Q: What chemical problem does this site on the RimK/LysX family protein from Actinomycetota pose?

A: Its strands and loops are crowded with arginines, whose charged tips sit on long, partly greasy stems. A binder must accommodate both. Every structure and binding change here is computed, with none confirmed by measurement.

Q: The target is: MPTREPTPVLGWKEQASLPGWGIRRLRVKLDTGARSSAVHVRDLTVVGHHVVDGRELPILRFAVMLGRDRHARRRIVTAPAVGFRRVRDTGARAERRPVVRTRVVCGPLDRITDITVTDRTGMNFRMILGRSTLEGYLVDPGRGYRSTPAPPRRSAVEPQRRTPPRAVLPPPRRPPGDHPSVPDRKRHR

The starting minibinder is: NKKLIRKIMKELKKAYKKIDKALSKIYERIEKSGDKKLLKEFEDFSTDIDNYYDDAQDDLQMLL

The predicted pose of the binder on its target:
């Protein structure tokens, strides 16, 4: 940001789109405690291979769940892996997760993003945006949906009348869920 | 009362599972119909319901 304008702020949760996968309005957690972005999927399989810089990497097929029922509401994605990321620092190949690349749009954020694919279920957020994706943005740990509205309605009326949200808990000093993080780059620049 | 909050979250989860299952059946029927416009509109509708549920769980979790 070359101007005096404030650094863009995202809420601790937002709705993102993944246009290359045809996904609109996916709840994402903005997780400054995570280095990399991740998506939780089901039915992750290898359906082919491709070569990048002399390396053979898998082409993956997986389901991004639109709901929690495993049988109907999902988006099937086929995407080439661009690499692997170690989940735990064991030094072995254990806990390696494939990485795919896609465009993520989340309010003012619009980036081609490397996303670790994890075959897990039951997560409250199917996708997290980590520090590598969030560089250049601030995250408000106390407010959700700062840069993207909650699901828009075609016939919406004043959703913000004099009745404040029923969530009577303003964001606590302790972040909701688990992973509070504040970007603190004192050495940047 | 944290015990009550956890009980409410559990009951809400049970109710949502029934709704989610019904939404999935409807989604499948619309998908088989080939009506792409209706499918897109229903995806948006059902996503709103999913997100409202998840936001309610976030709010309840903050009370713990």

How do they meet?

A: Two binder helices lie against the site in the model, the second supplying most of the acidic contacts. Substitutions always refer to the binder, and each candidate is built from and compared with the best design so far.

Q: What would you expect isoleucine in place of Tyr27 and lysine in place of Leu63 to do to binding?

A: Probably weaken it. Tyr27 rests against the target's Ala72 and Arg73, while Leu63 has no lasting contact. The candidate cannot be placed reliably, so lost ring packing is only a possible explanation.

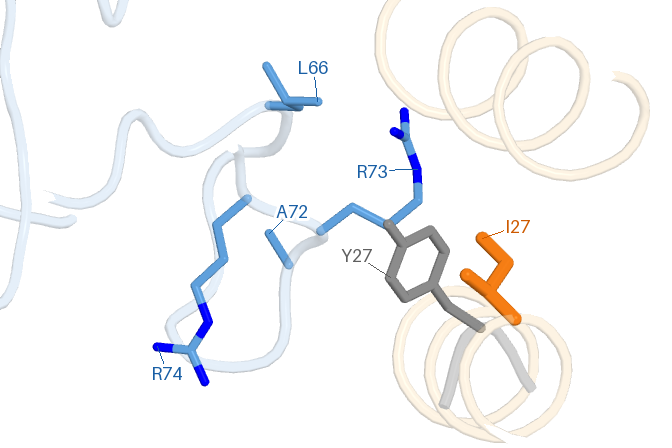
Isoleucine in place of Tyr27 near target Ala72 and Arg73, with the old side chain gray, the new orange and target residues blue. In every panel, a dashed line is a polar contact in that particular model; the text goes by what most predictions agree on, which may be fewer bonds.

Q: Would tyrosine in place of Asp44 and glutamine in place of Asn51 make binding worse or better?

A: Neither, by prediction, so the starting design stays. The binder shifts, and position 44 trades salt bridges with the target's Arg24 and Arg25 for packing on Arg73. Gln51 keeps target Arg27 but loses Pro151. Gains and losses may cancel.

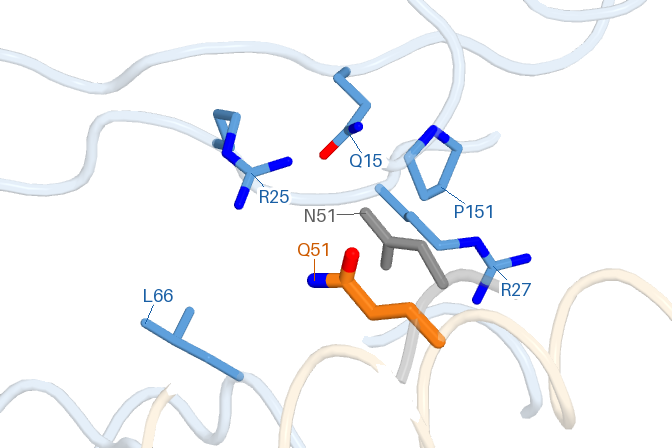
Glutamine in place of Asn51, with target Arg27 and Pro151.

Q: How does affinity change with histidine in place of Tyr16, phenylalanine in place of Asp50 and alanine in place of Asp59?

A: Predicted affinity falls. Tyr16 lies against the target's Arg68, Asp50 pairs with its Arg73, and Asp59 has no steady partner. With no trustworthy pose, the cause stays open.

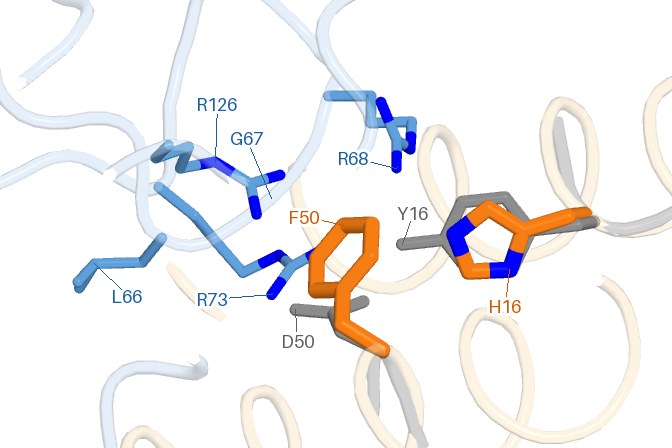
Phenylalanine in place of Asp50 and histidine in place of Tyr16, overlaid on the earlier pose near target Arg68 and Arg73.

Q: With leucine in place of Tyr27, glutamate in place of Asp44 and methionine in place of Asp55, is binding retained, exceeded or reduced?

A: It is predicted to fall far short, with no dependable pose. Asp55 forms salt bridges with the target's Lys13 and Arg27 and a hydrogen bond with Tyr145. Methionine lacks that charge, though the other substitutions also alter interface residues.

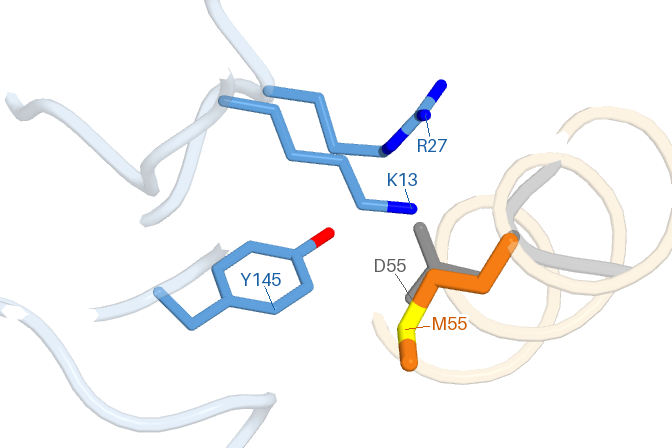
Methionine in place of Asp55, overlaid on the earlier pose near target Lys13, Arg27 and Tyr145.

Q: Rate glutamine in place of Asp20 and lysine in place of Asp50: helps, hurts or neutral?

A: Hurts, in the prediction. Both aspartates pair with the target's Arg73. The new placement is uncertain, but removing those acids and adding a positive charge plausibly disfavors this arginine-rich surface.

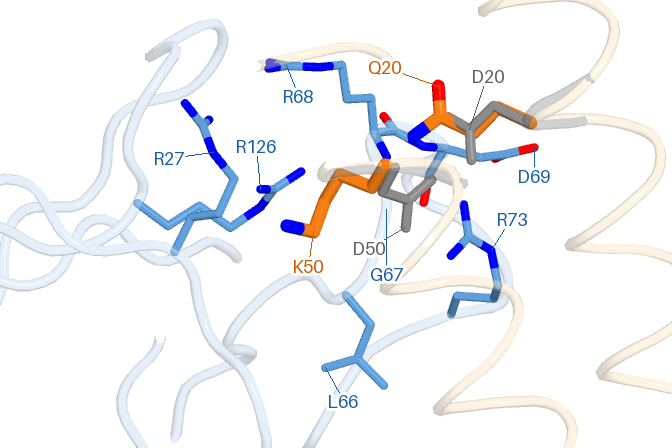
Glutamine in place of Asp20 and lysine in place of Asp50, overlaid on the earlier pose near target Arg73.

Q: What should tyrosine in place of Asp50 and phenylalanine in place of Tyr52 do to binding?

A: Probably strengthen it, and both carry forward. Position 50 gives up its salt bridge to the target's Arg73 and packs against Leu66, Gly67, Arg68 and Arg126. Position 52 moves from target Arg153 to Pro152. Rings suit arginine stems and prolines, although neither substitution can be credited alone.

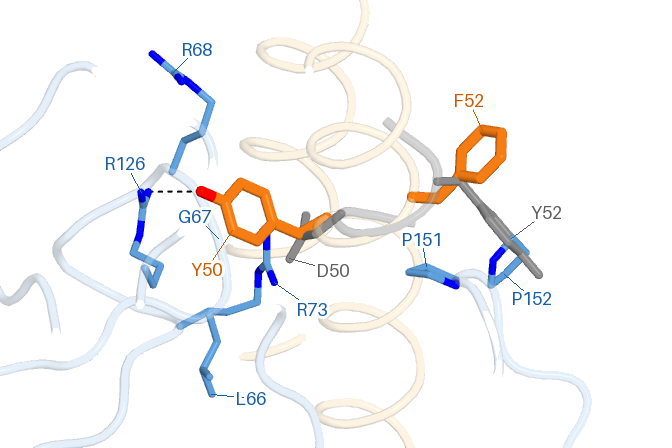
Tyrosine in place of Asp50 and phenylalanine in place of Tyr52, with target Leu66, Arg68, Arg126 and Pro152.

Q: Would serine in place of Lys13, glutamate in place of Asp20 and glutamate in place of Asp48 make binding worse or better?

A: Worse, as modelled, and the binder sits differently. Ser13 sheds a like-charge encounter with the target's Arg68. However, Glu20 loses the aspartate's bonds to the Arg68 and Asp69 backbone and to Arg73, while Glu48 leaves target Arg25 and only grazes Arg70. Side-chain length may matter as well as charge.

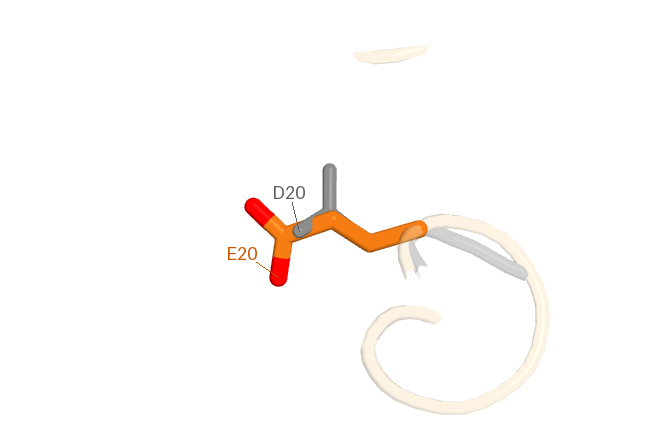
Glutamate in place of Asp20, with the old binder overlaid on the new pose and no target residue near enough to draw.

Q: Describe the affinity change with arginine in place of Tyr27, phenylalanine in place of Tyr50 and threonine in place of Asp55.

A: Predicted affinity falls sharply, and no reliable pose emerges. The candidate puts a positive charge where Tyr27 meets the target's Arg73, removes Tyr50's hydroxyl and takes away the acid facing target Lys13 and Arg27. Any could contribute.

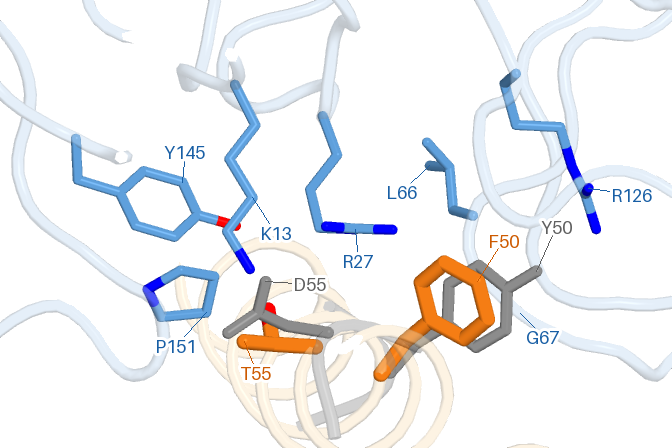
Threonine in place of Asp55 and phenylalanine in place of Tyr50, overlaid on the earlier pose near target Lys13, Arg27 and Arg126.

Q: With asparagine in place of Ser24 and leucine in place of Asp54, does binding match, exceed or trail the best design so far?

A: It is predicted to exceed it by far, and both carry forward. Asn24 keeps the hydrogen bond to the target's Arg73 and packs on Ala72 instead of Asp69. Leu54 loses a salt bridge but still lies against target Arg27, adding packing and a backbone hydrogen bond with Asn124. A closer fit may outweigh the lost charge.

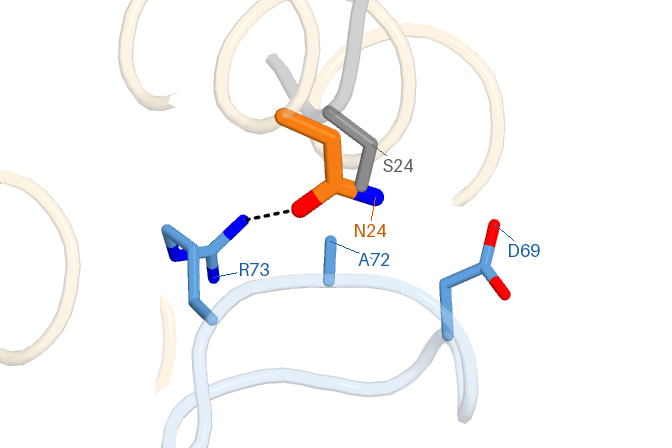
Asparagine in place of Ser24, with target Asp69, Ala72 and Arg73.

Q: Do glycine in place of Lys17, tyrosine in place of Asp44 and valine in place of Phe52 help, hurt or do nothing?

A: They hurt badly, by prediction. Gly17 nearly loses touch with the target's Arg68, Tyr44 swaps a salt bridge with its Arg24 for a hydrogen bond, and Val52 still meets its Pro151 and Pro152. Glycine and valine are poorer helix formers, which might contribute.

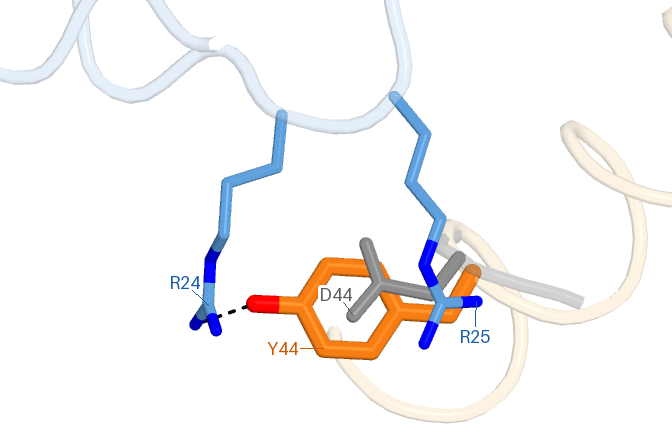
Tyrosine in place of Asp44, with target Arg24 and Arg25.

Q: What would you expect from tryptophan in place of Tyr50 and leucine in place of Phe52?

A: Probably little change in binding, so neither is adopted. Trp50 covers the same target patch and reaches Met65, but loses tyrosine's hydrogen bond to Arg126. Leu52 keeps target Pro152 while releasing Pro151. Both positions seem to tolerate some other bulky side chains.

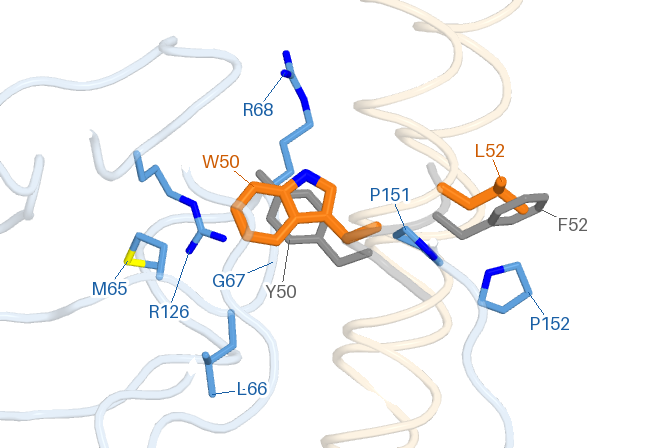
Tryptophan in place of Tyr50 and leucine in place of Phe52, with target Met65, Arg126 and Pro152.

Q: Would alanine in place of Lys13, arginine in place of Lys40 and lysine in place of Met62 make binding worse or better?

A: Better, in the prediction, and all three carry forward. Position 13 has no steady contact either way, and Arg40 lies against the target's Arg24 as lysine does, despite their like charge. Lys62 newly packs on target Trp12. Lysine suits an aromatic face, but its share of the gain is unknown.

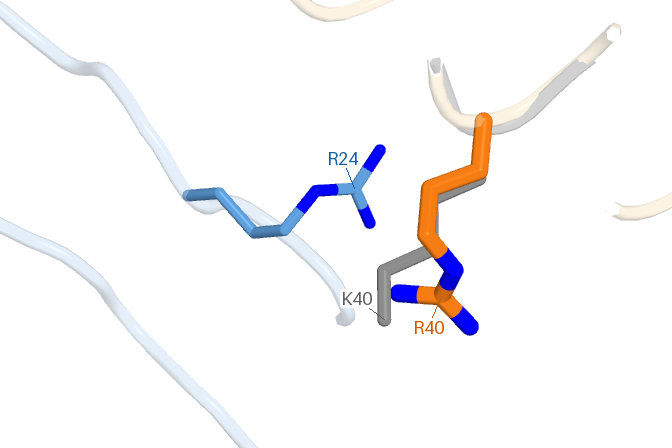
Arginine in place of Lys40, with target Arg24.

Q: How does affinity respond to serine in place of Thr47 and valine in place of Phe52?

A: Predicted affinity drops steeply. Thr47 packs on the target's Arg25, which the smaller serine only brushes. Val52 still touches target Pro151 and Pro152, perhaps covering them less well. The contacts only partly explain such a large loss.

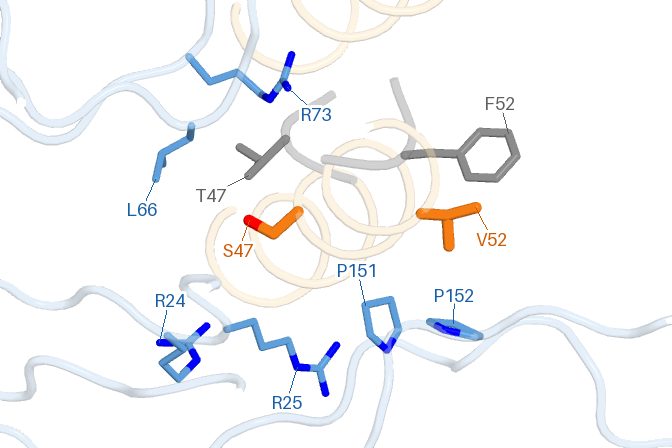
Valine in place of Phe52 and serine in place of Thr47, with target Arg25, Pro151 and Pro152.

Q: With methionine in place of Tyr27 and serine in place of Glu43, is binding retained, exceeded or reduced?

A: Greatly reduced, as computed. Tyr27's packing on the target's Arg73 and Glu43's salt bridges with its Arg24 and Arg75 disappear. The binder shifts, bringing both new residues to target Asp69 and His71, apparently a poor exchange.

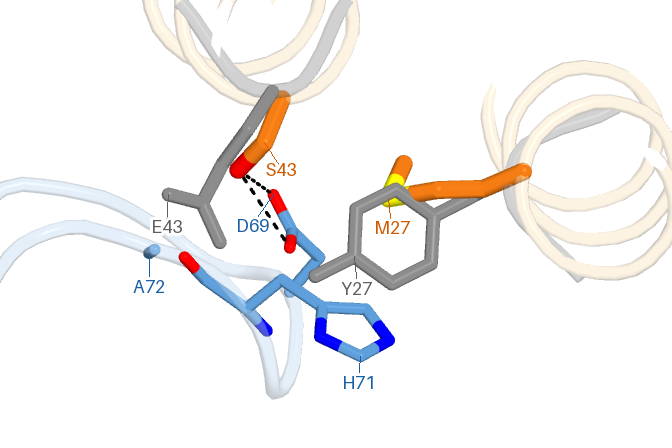
Serine in place of Glu43 and methionine in place of Tyr27 near target Asp69 and His71, with the old binder overlaid on the new pose.

Q: Rate glutamine in place of Asp20, asparagine in place of Asp35 and glutamate in place of Asp59.

A: They are predicted to hurt greatly, leaving no credible pose. Asp35, in the binder's loop, has no steady contact, and Asp59 just skims the target's Lys13. Losing Asp20's hold on the target's Arg68 to Arg73 loop is the likeliest cause.

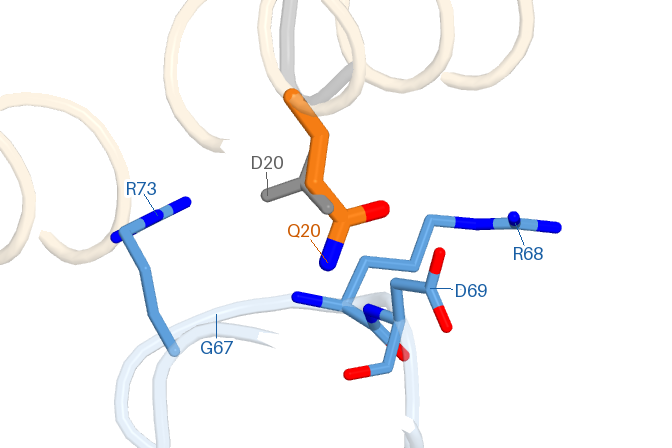
Glutamine in place of Asp20, overlaid on the earlier pose near target Arg68, Asp69 and Arg73.

Q: What should glutamate in place of Asp20, tyrosine in place of Asp44 and valine in place of Asp55 do to binding?

A: Probably weaken it severely. The aspartates pair with the target's Arg73, its Arg24, and its Lys13 and Arg27, respectively. The candidate's position is unresolved, perhaps because separate anchors are disturbed together.

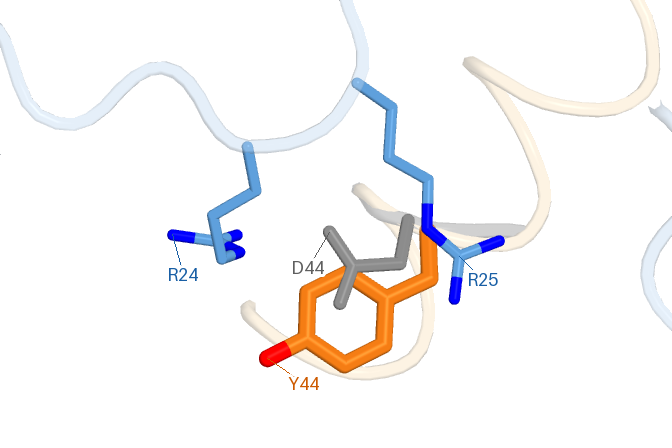
Tyrosine in place of Asp44, overlaid on the earlier pose near target Arg24 and Arg25.

Q: Would arginine in place of Lys17, asparagine in place of Asp20 and isoleucine in place of Leu23 make binding worse or better?

A: Much worse, by prediction, with no convincing pose. The original residues all meet the target's Arg68 or Arg73. Asparagine keeps aspartate's size without its charge, which may matter, though it is not tested alone.

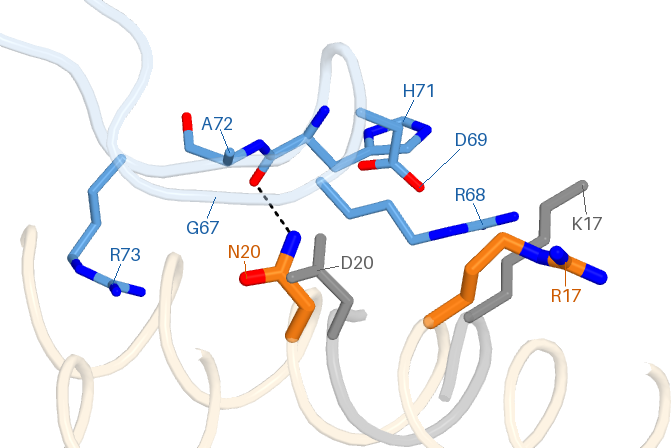
Asparagine in place of Asp20 and arginine in place of Lys17, with target Arg68, Asp69 and Arg73.

Q: Describe the affinity change with aspartate in place of Lys17 and glutamine in place of Glu43.

A: Predicted affinity falls a long way. Asp17 turns a like-charge contact with the target's Arg68 into a salt bridge. Gln43 keeps target Leu66 but loses the bridges to Arg24 and Arg75, which may cost more than the new one repays.

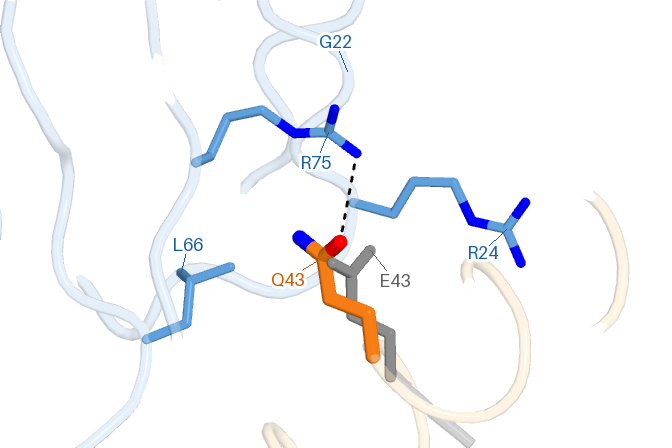
Glutamine in place of Glu43, with target Arg24, Leu66 and Arg75.

Q: Which design is best overall?

A: The one carrying Ala13, Asn24, Arg40, Tyr50, Phe52, Leu54 and Lys62. It is predicted to bind far better than the start, with a confidently modelled interface.

Its sequence is: NKKLIRKIMKELAKAYKKIDKALNKIYERIEKSGDKKLLREFEDFSTDIYNFYLDAQDDLQKLL

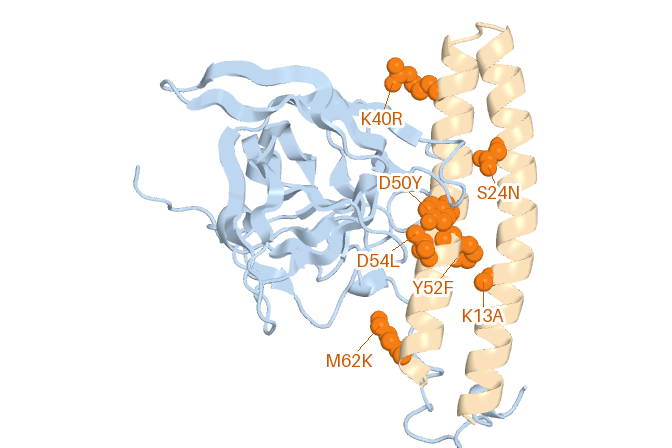
The final complex, with the target pale blue, the binder pale orange and side chains differing from the start as orange spheres.

Q: What does this target want from a binder?

A: The predictions favor well-placed acids alongside close packing. The acids are Asp20 at the target's Arg73 loop, Glu43 between its Arg24 and Arg75, and Asp55 at its Lys13, Arg27 and Tyr145, supported by Asp44 and Asp48.

For packing, they favor Tyr27 on target Arg73, Thr47 on Arg25, tyrosine or tryptophan at binder position 50 against the Leu66 to Arg68 stretch, and phenylalanine or leucine at 52 against Pro152. Binder Asn24 and Leu54 improve the prediction together, and Lys62 reaches target Trp12.

They disfavor replacing Asp20, even with glutamate, neutralizing Glu43 or Asp55, removing Tyr27's ring and putting valine at 52. Since substitutions always come in groups, each preference remains an inference.